# Antibody Fv variants against the biofilm development protein YmgB/AriR

Target, YmgB/AriR from Rhizobium: MARDDFAANDAPLQNEDIVICKRVFDHICAAEHVRGDDACDELATLIIRLYQRGVTNEHSLEQLLARIAKKQR

Starting Fv, numbered sequentially along each chain: VH: EVQLVQSGAEVKKPGESLKISCKGSGYISLFSAIGWVRQMPGKGLEWMGMIFPHLGLTYYSEKFKVQVTISADKSISTAYLQWSSLKASDTAMYYCARSSAGYPNALDYWGQGTLVTVSS VL: DIVMTQTPLSLSVTPGQPASISCRSSQSVVSSSGRTYLHWYLQKPGQSPQLLIYEGSNRFSGVPDRFSGSGSGTDFTLKISRVEAEDVGVYYCMQGLDITLTFGQGTKVEIK

A model of the two together, with the target as the first chain:
């Protein structure tokens, strides 16, 4: 996560926003075997940023993130 | 190893304020939360709300939304539950519990409980 | 809120015999990706609750294999294949699909 922007300027996510982001996170962690605190936080940060940039559909986020996780292997 | 250690039992009078604590060990990720659960004497478990300390987000059950305040101090890995004015009906056991990342909102680790007794 | 209903509310079991507890939710607790947001807890007498089963069927660390969970959608079952004295306590199901978590009423398991 970008230390300065994310931590300092986090606008509160609404209930449905965090629910969607967390469901995507839960799915990707299991499907792509994401482990360890640092890797999980990198994924969480990426999900929130993509969501805030307009990728708000749960399935679309999952597909995009699955591609990113596979390429980073 | 994850442990949640709660502050000690409290005996209070109606109208008094109270803040109880839940100190965690181990790393808490962005999507980890600390929740609070009430158990009235002889009753079941009631989820009160939770805080995502690293996101700065706090969520409440509608029943408890105006009754309590949930907060956290990340620098000392501590979550809090507080009342501005206790009632006798607040007499209960209060548990904190962690919702770890990767366990879809399961409460995987629990504190030992804080007994709060509110009586005249 | 998603209402969780447990049956039975009380269960007396002869040691060594199986036990089965049902949990029904007022709406599906399975996400669009197929993840099950249904969890089971045991609260032994005088103790804090402890996680037993997460995501419907996965045993949490240290939980004996005599505990198993099954079900889908709105109907879930916790089974104890052979009840032991240490299994006495109150069992709760809980849904975590929404940000508002909710518990069932609890099922008290006793040895007779």
């Amino acid at each position: 996560m970008a230390r300065d922007d994310f931590a300092a300027n986090d606008a509160p996510l609404q209930n449905e926003d965090i629910v969607i982001c967390k469901r995507v996170f839960d799915h990707i962690c299991a499907a792509e075997h994401v482990r360890g605190d640092d890797a999980c936080d990198e994924l969480a940060t990426l999900i929130i940023r993509l969501y805030q940039r307009g990728v708000t559909n749960e399935h679309s986020l999952e597909q995009l993130l699955a591609r990113i996780a596979k390429k980073q292997r | 190893e994850v442990q949640l250690v709660q502050s000690g039992a409290e005996v209070k009078k109606p109208g008094e304020s109270l803040k109880i604590s839940c100190k965690g060990s181990g790393y808490i990720s962005l999507f980890s939360a600390i929740g609070w659960v009430r158990q009235m004497p002889g009753k079941g478990l009631e989820w009160m709300g939770m805080i995502f300390p690293h996101l700065g987000l706090t969520y409440y059950s509608e029943k408890f939304k105006v009754q309590v305040t949930i907060s956290a101090d990340k620098s000392i890995s501590t979550a809090y539950l507080q009342w501005s004015s206790l009632k006798a009906s607040d007499t209960a056991m209060y548990y904190c519990a962690r919702s770890s990342a990767g366990y879809p909102n399961a409460l995987d680790y629990w504190g030992q409980g804080t007994l709060v007794t509110v009586s005249s | 809120d998603i209402v969780m209903t447990q049956t039975p509310l009380s269960l007396s079991v002869t040691p060594g015999q199986p036990a089965s507890i049902s949990c029904r939710s007022s709406q599906s607790v399975v996400s669009s990706s197929g993840r099950t947001y249904l969890h089971w807890y045991l609260q032994k007498p005088g103790q804090s609750p402890q996680l037993l089963i997460y995501e419907g069927s996965n045993r949490f660390s240290g939980v004996p294999d005599r505990f198993s969970g099954s079900g889908s959608g709105t109907d879930f079952t916790l089974k104890i294949s052979r009840v032991e004295a240490e299994d006495v306590g109150v069992y709760y199901c809980m849904q975590g699909l929404d940000i508002t978590l909710t518990f069932g009423q609890g099922t008290k398991v006793e040895i007779k």

All structures and outcomes here are computed predictions, and no binding has been measured.

Round 1. The edit L:arginine 35 to lysine ranks far lower than the start, which remains the current lead (H: and L: mark the heavy and light chains; unprefixed residues are the target's). L:Arg35 rests against Asp26 and hydrogen-bonds to its backbone. The lysine variant cannot be placed reliably, which suggests that positive charge alone is insufficient here.

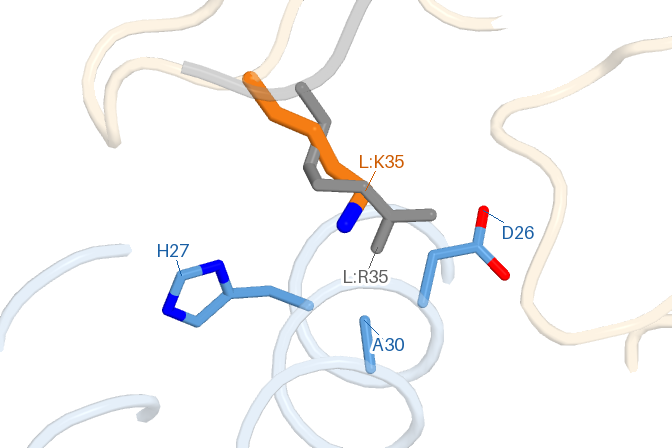
L:Arg35 to lysine beside Asp26, His27 and Ala30, with the old side chain gray, the new one orange and target residues blue. Dashes in these pictures mark polar contacts in a single prediction; a bond that most other predictions lack is treated as absent in the text.

Round 2. With H:tyrosine 59 to leucine and H:asparagine 105 to tryptophan, predicted binding is reduced. H:Leu59 still meets Asn15 and Ile18, and H:Trp105 covers Val19 and Lys22, where asparagine only grazes Lys22. However, H:Leu57 loses Leu13, so the added bulk may come at a cost elsewhere.

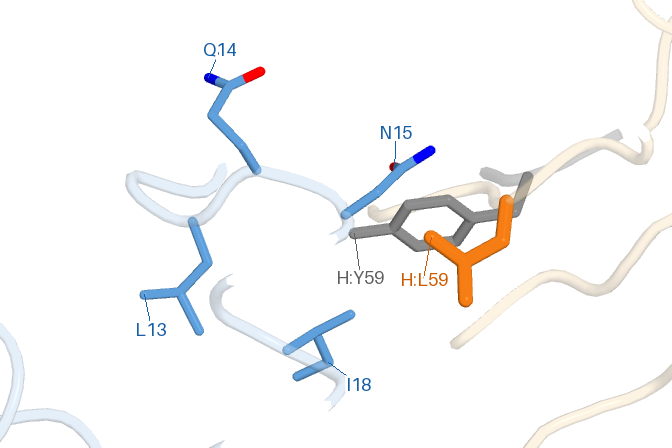
H:Tyr59 to leucine, with Leu13, Asn15 and Ile18.

Round 3. Combining H:leucine 30 to alanine with H:alanine 101 to serine is computed to be unfavorable. H:Leu30 lies against Ala44 and Thr45 while its backbone hydrogen-bonds to Asp41; alanine keeps only a faint contact with Ala44. Position 101 retains Phe25, making the shortening at position 30 the likelier cause.

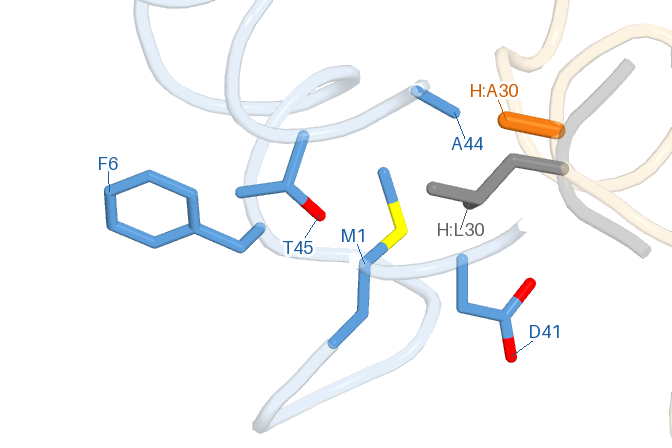
H:Leu30 to alanine, with Asp41, Ala44 and Thr45.

Round 4. After H:leucine 57 to glutamine, computed binding goes up, and this variant becomes the current lead. Leucine simply touches Leu13, whereas glutamine hydrogen-bonds to the Leu13 backbone and leans on Pro12. An amide plausibly suits this target loop, since loop backbone groups are often free to accept a partner.

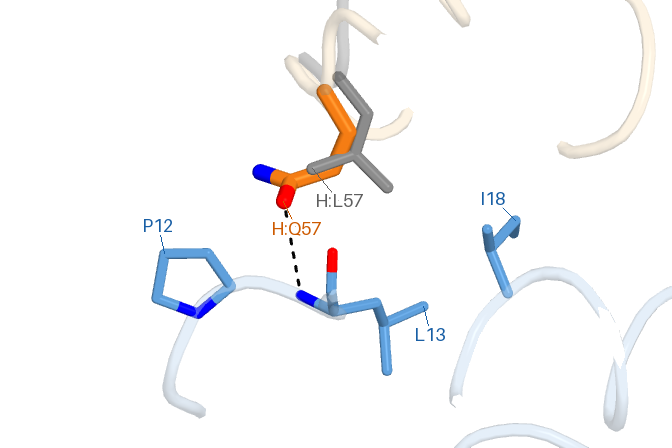
H:Leu57 to glutamine, with Pro12, Leu13 and Ile18.

Round 5. The pair H:leucine 30 to alanine and L:serine 32 to glutamate ranks lower than the current lead. Alanine gives up Arg3, Asp41 and Thr45. L:Ser32 hydrogen-bonds to Glu58 and His59, while glutamate instead brings a negative charge close to Glu58. Both lost packing and repulsion may contribute.

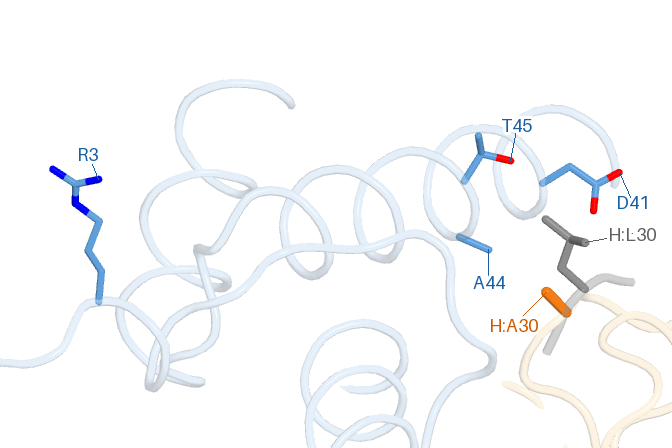
H:Leu30 to alanine, with Arg3, Asp41, Ala44 and Thr45.

Round 6. Changing H:leucine 30 to phenylalanine reduces predicted binding. The backbone bond to Asp41 and the packing on Asp41, Ala44 and Thr45 persist. The Arg3 contact disappears, as does the packing of L:Tyr37 against Asp26, but these differences do not clearly explain the result.

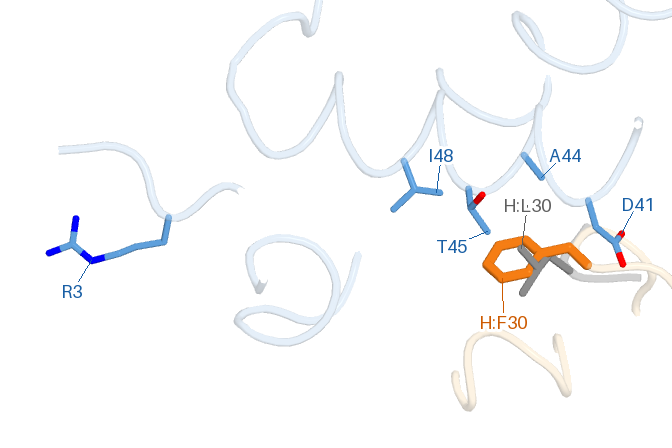
H:Leu30 to phenylalanine, with Arg3, Asp41, Ala44 and Thr45.

Round 7. With H:tyrosine 59 to threonine and L:isoleucine 99 to alanine, predicted binding is essentially unchanged, and neither edit is kept. Threonine trades a hydrogen bond to the Leu13 backbone for one to Asn15. Alanine surrenders most of the packing on Asn15, Ile18 and Val19, perhaps offset by H:Gln57 reaching Ile18.

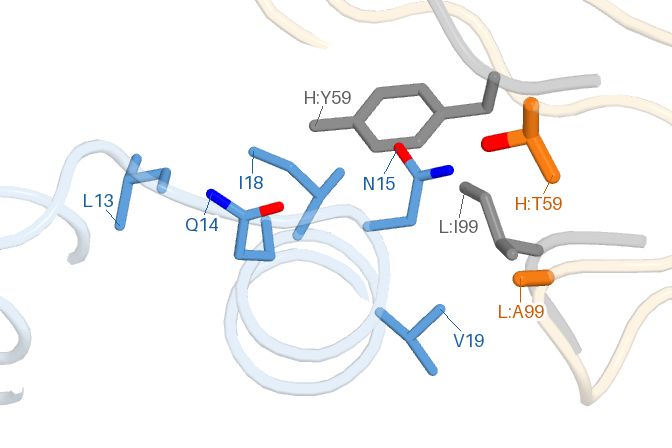
H:Tyr59 to threonine and L:Ile99 to alanine, with Asn15, Ile18 and Val19.

Round 8. The edits H:glutamine 57 to tryptophan and L:isoleucine 99 to tryptophan are computed to be strongly unfavorable. H:Trp57 spreads over Pro12, Leu13, Ile18 and Ile48 but lacks glutamine's hydrogen bond, and L:Trp99 exchanges Val19 for Gln14. The Fv shifts, possibly to accommodate the rings, and H:Leu30 loses its backbone bond to Asp41.

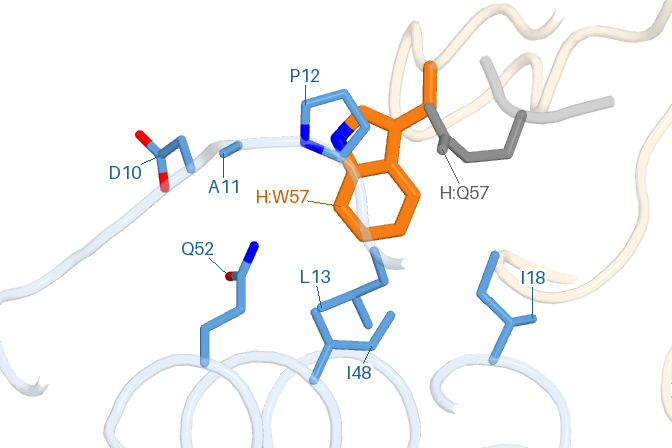
H:Gln57 to tryptophan, with Pro12, Leu13, Ile18 and Ile48.

Round 9. The pair H:leucine 30 to isoleucine and L:arginine 35 to tyrosine ranks higher, and both edits enter the current lead. H:Ile30 preserves the backbone bond to Asp41 and packs against Asp41 and Ala44. L:Tyr35 lies on His27 and Ala30 instead of Asp26. Elsewhere, H:Leu55 and H:Gln57 take over Ile18 from H:Phe31 and H:Phe52. The contributions of the two edits cannot be separated.

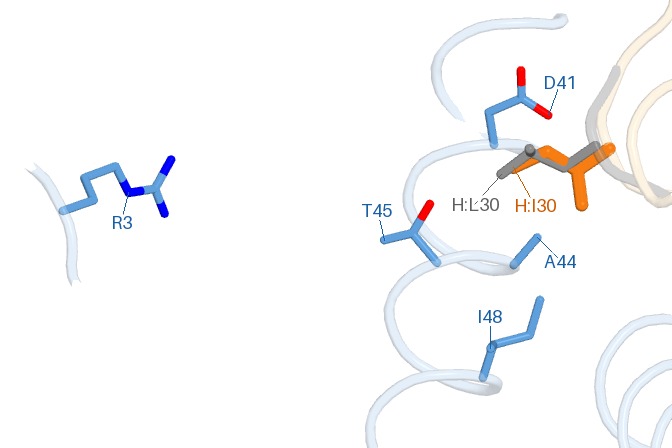
H:Leu30 to isoleucine, with Asp41, Ala44 and Thr45.

Round 10. With L:tyrosine 37 to phenylalanine and L:aspartate 98 to proline, computed binding goes down sharply. Phenylalanine still touches Asp26 but has no hydroxyl to bond with it, and proline cannot maintain aspartate's salt bridge to Arg23. Both charged helix residues lose a polar partner, a likely source of the penalty.

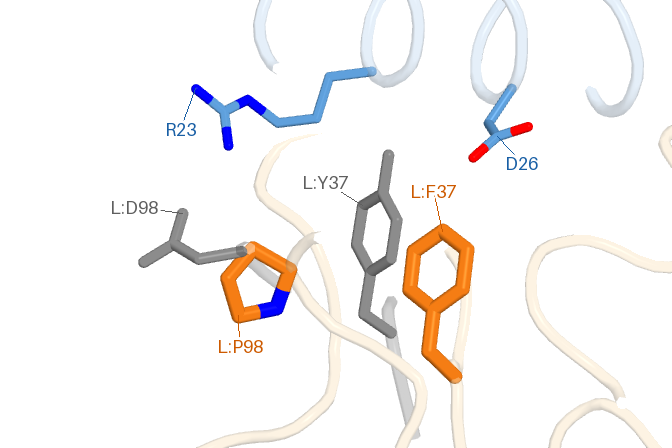
L:Tyr37 to phenylalanine and L:Asp98 to proline, with Arg23 and Asp26.

Round 11. Combining H:leucine 55 to serine with H:asparagine 105 to aspartate greatly reduces predicted binding. Aspartate replaces a hydrogen bond to Lys22 with salt bridges to Lys22 and Arg23. However, H:Ser55 and H:Gln57 let go of Ile18, and H:Ile30 loses Asp41. The new charge pairs apparently do not compensate.

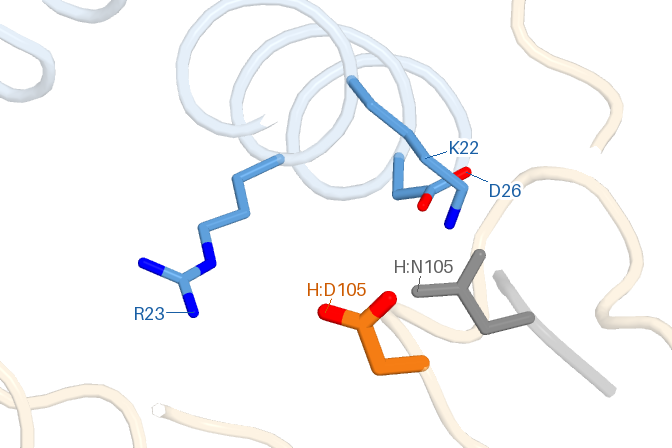
H:Asn105 to aspartate, with Lys22, Arg23 and Asp26.

Round 12. A variant carrying H:tyrosine 59 to threonine and L:serine 31 to threonine ranks about level with the current lead and is not retained. H:Thr59 loses tyrosine's bond to the Asn15 backbone. Where L:Ser31 merely brushes Arg23, threonine packs against Arg23 and His27 and hydrogen-bonds to the latter. Gain and loss may cancel.

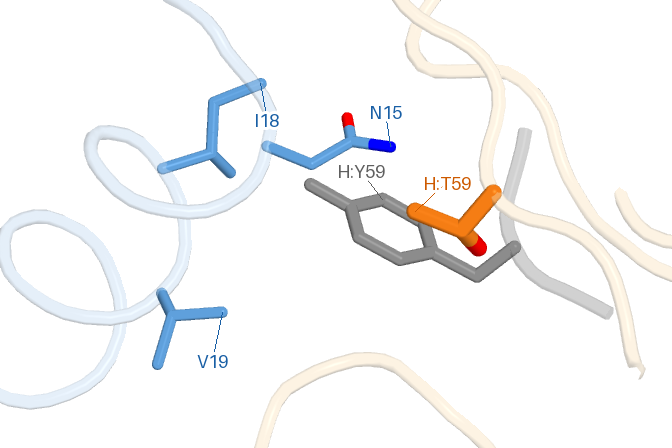
H:Tyr59 to threonine, with Asn15, Ile18 and Val19.

Round 13. Together, H:isoleucine 30 to histidine and L:leucine 97 to aspartate are computed to be unfavorable. Histidine adds a side-chain hydrogen bond to Asp41, but aspartate finds no stable partner, although leucine sits near Arg23. The loss of hydrogen bonds from L:Tyr37 to Asp26 and from L:Ser33 to Glu62 may contribute.

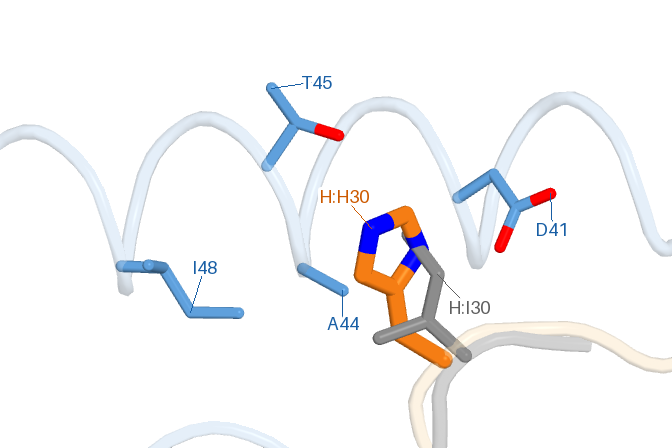
H:Ile30 to histidine, with Asp41, Ala44 and Thr45.

Round 14. After H:serine 29 to asparagine, computed binding goes down steeply. Serine has only marginal contact with Asp37 and Asp41, whereas asparagine meets Phe25 in a shifted pose, and neighboring H:Ile30 detaches from Asp41. A small residue here may help seat the loop.

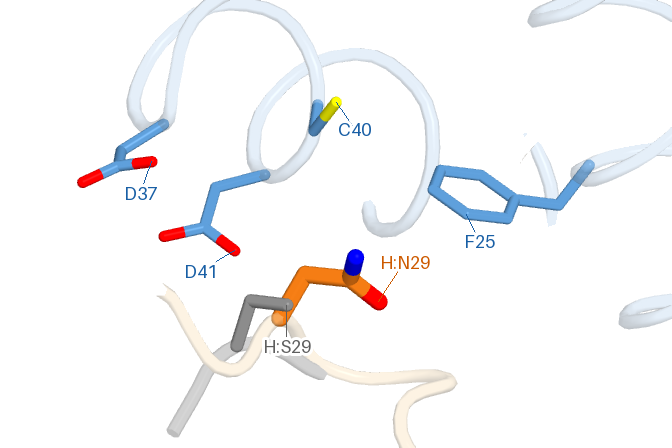
H:Ser29 to asparagine, with Phe25, Asp37 and Asp41.

Round 15. The edits H:isoleucine 30 to tyrosine and H:glycine 102 to isoleucine rank far lower. Tyrosine keeps Asp41 and Ala44 and adds Thr45. Position 102 exchanges glancing contacts with Phe25 and Cys29 for equally faint ones with Val34, Arg35 and Cys40. These contacts leave the large drop unexplained.

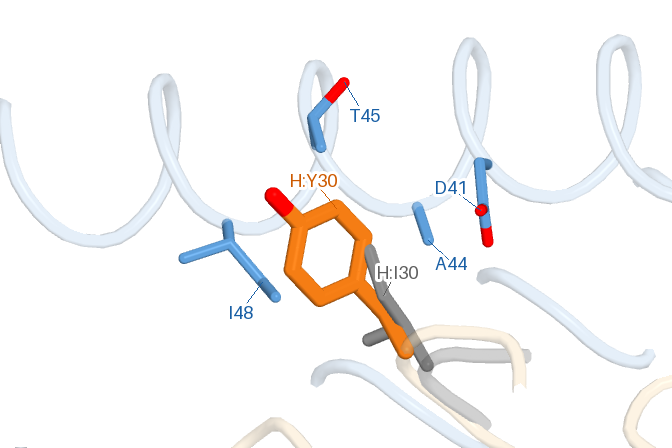
H:Ile30 to tyrosine, with Asp41, Ala44 and Thr45.

Round 16. With H:proline 104 to serine and L:tyrosine 35 to arginine, predicted binding is improved, and both edits are kept. Serine touches Asp26 more lightly than proline does, and arginine holds the same His27 and Ala30 contacts as tyrosine. L:Ser32 gains a hydrogen bond to Glu58 and L:Asp98 reaches Val19, while L:Ser33 loses its bond to Glu62. Removing proline may relax the loop, but neither edit is tested alone.

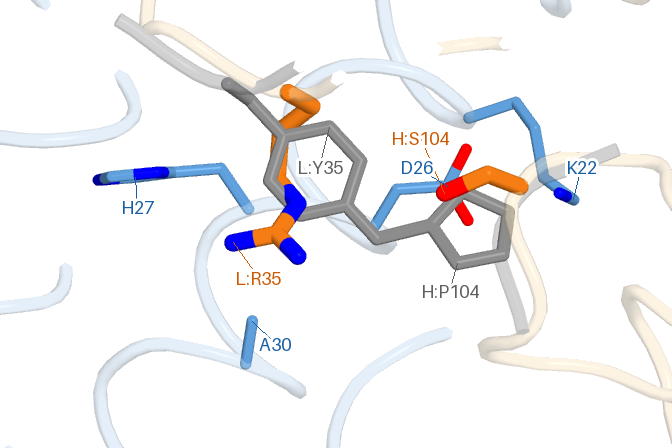
L:Tyr35 to arginine and H:Pro104 to serine, with Asp26, His27 and Ala30.

The round 16 design is the best overall and ranks far higher than the start, with a confidently predicted interface. It differs from the start at H:Ile30, H:Gln57 and H:Ser104.

Final Fv: VH: EVQLVQSGAEVKKPGESLKISCKGSGYISIFSAIGWVRQMPGKGLEWMGMIFPHLGQTYYSEKFKVQVTISADKSISTAYLQWSSLKASDTAMYYCARSSAGYSNALDYWGQGTLVTVSS VL: DIVMTQTPLSLSVTPGQPASISCRSSQSVVSSSGRTYLHWYLQKPGQSPQLLIYEGSNRFSGVPDRFSGSGSGTDFTLKISRVEAEDVGVYYCMQGLDITLTFGQGTKVEIK

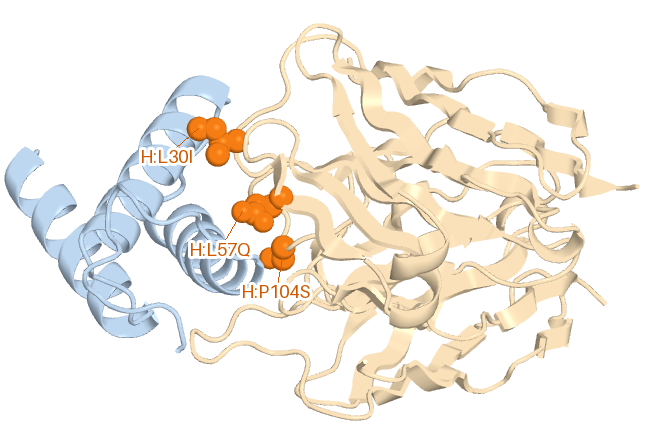
The final complex, with the target pale blue, the binder pale orange and side chains that differ from the start as orange spheres.

The predictions favor a binder that covers the target's nonpolar helical surface and supplies polar partners around it. H:Phe31 provides an aromatic ring against Cys21, Lys22, Phe25, Ala44 and Ile48, while aliphatic H:Leu55 and L:Ile99 cover Ile18. A medium aliphatic residue such as H:Ile30 is favored beside Ala44, with its backbone bonded to Asp41. The favored polar arrangement pairs the H:Gln57 amide with the Leu13 backbone, H:Asn105 with Lys22, the L:Tyr37 hydroxyl with Asp26, acidic L:Asp98 with Arg23, and neutral L:Ser32 with Glu58. L:Arg35 or L:Tyr35 can lie against His27 and Ala30, and H:Tyr59 tolerates threonine in the combinations tried.

The predictions disfavor L:Lys35, H:Asn29 and H:Phe30 individually. On the less direct evidence of paired edits, they also argue against alanine or other rings in place of H:Ile30, tryptophans near Ile18 and Val19, an acid beside Glu58, and removing the polar partners of Arg23 and Asp26.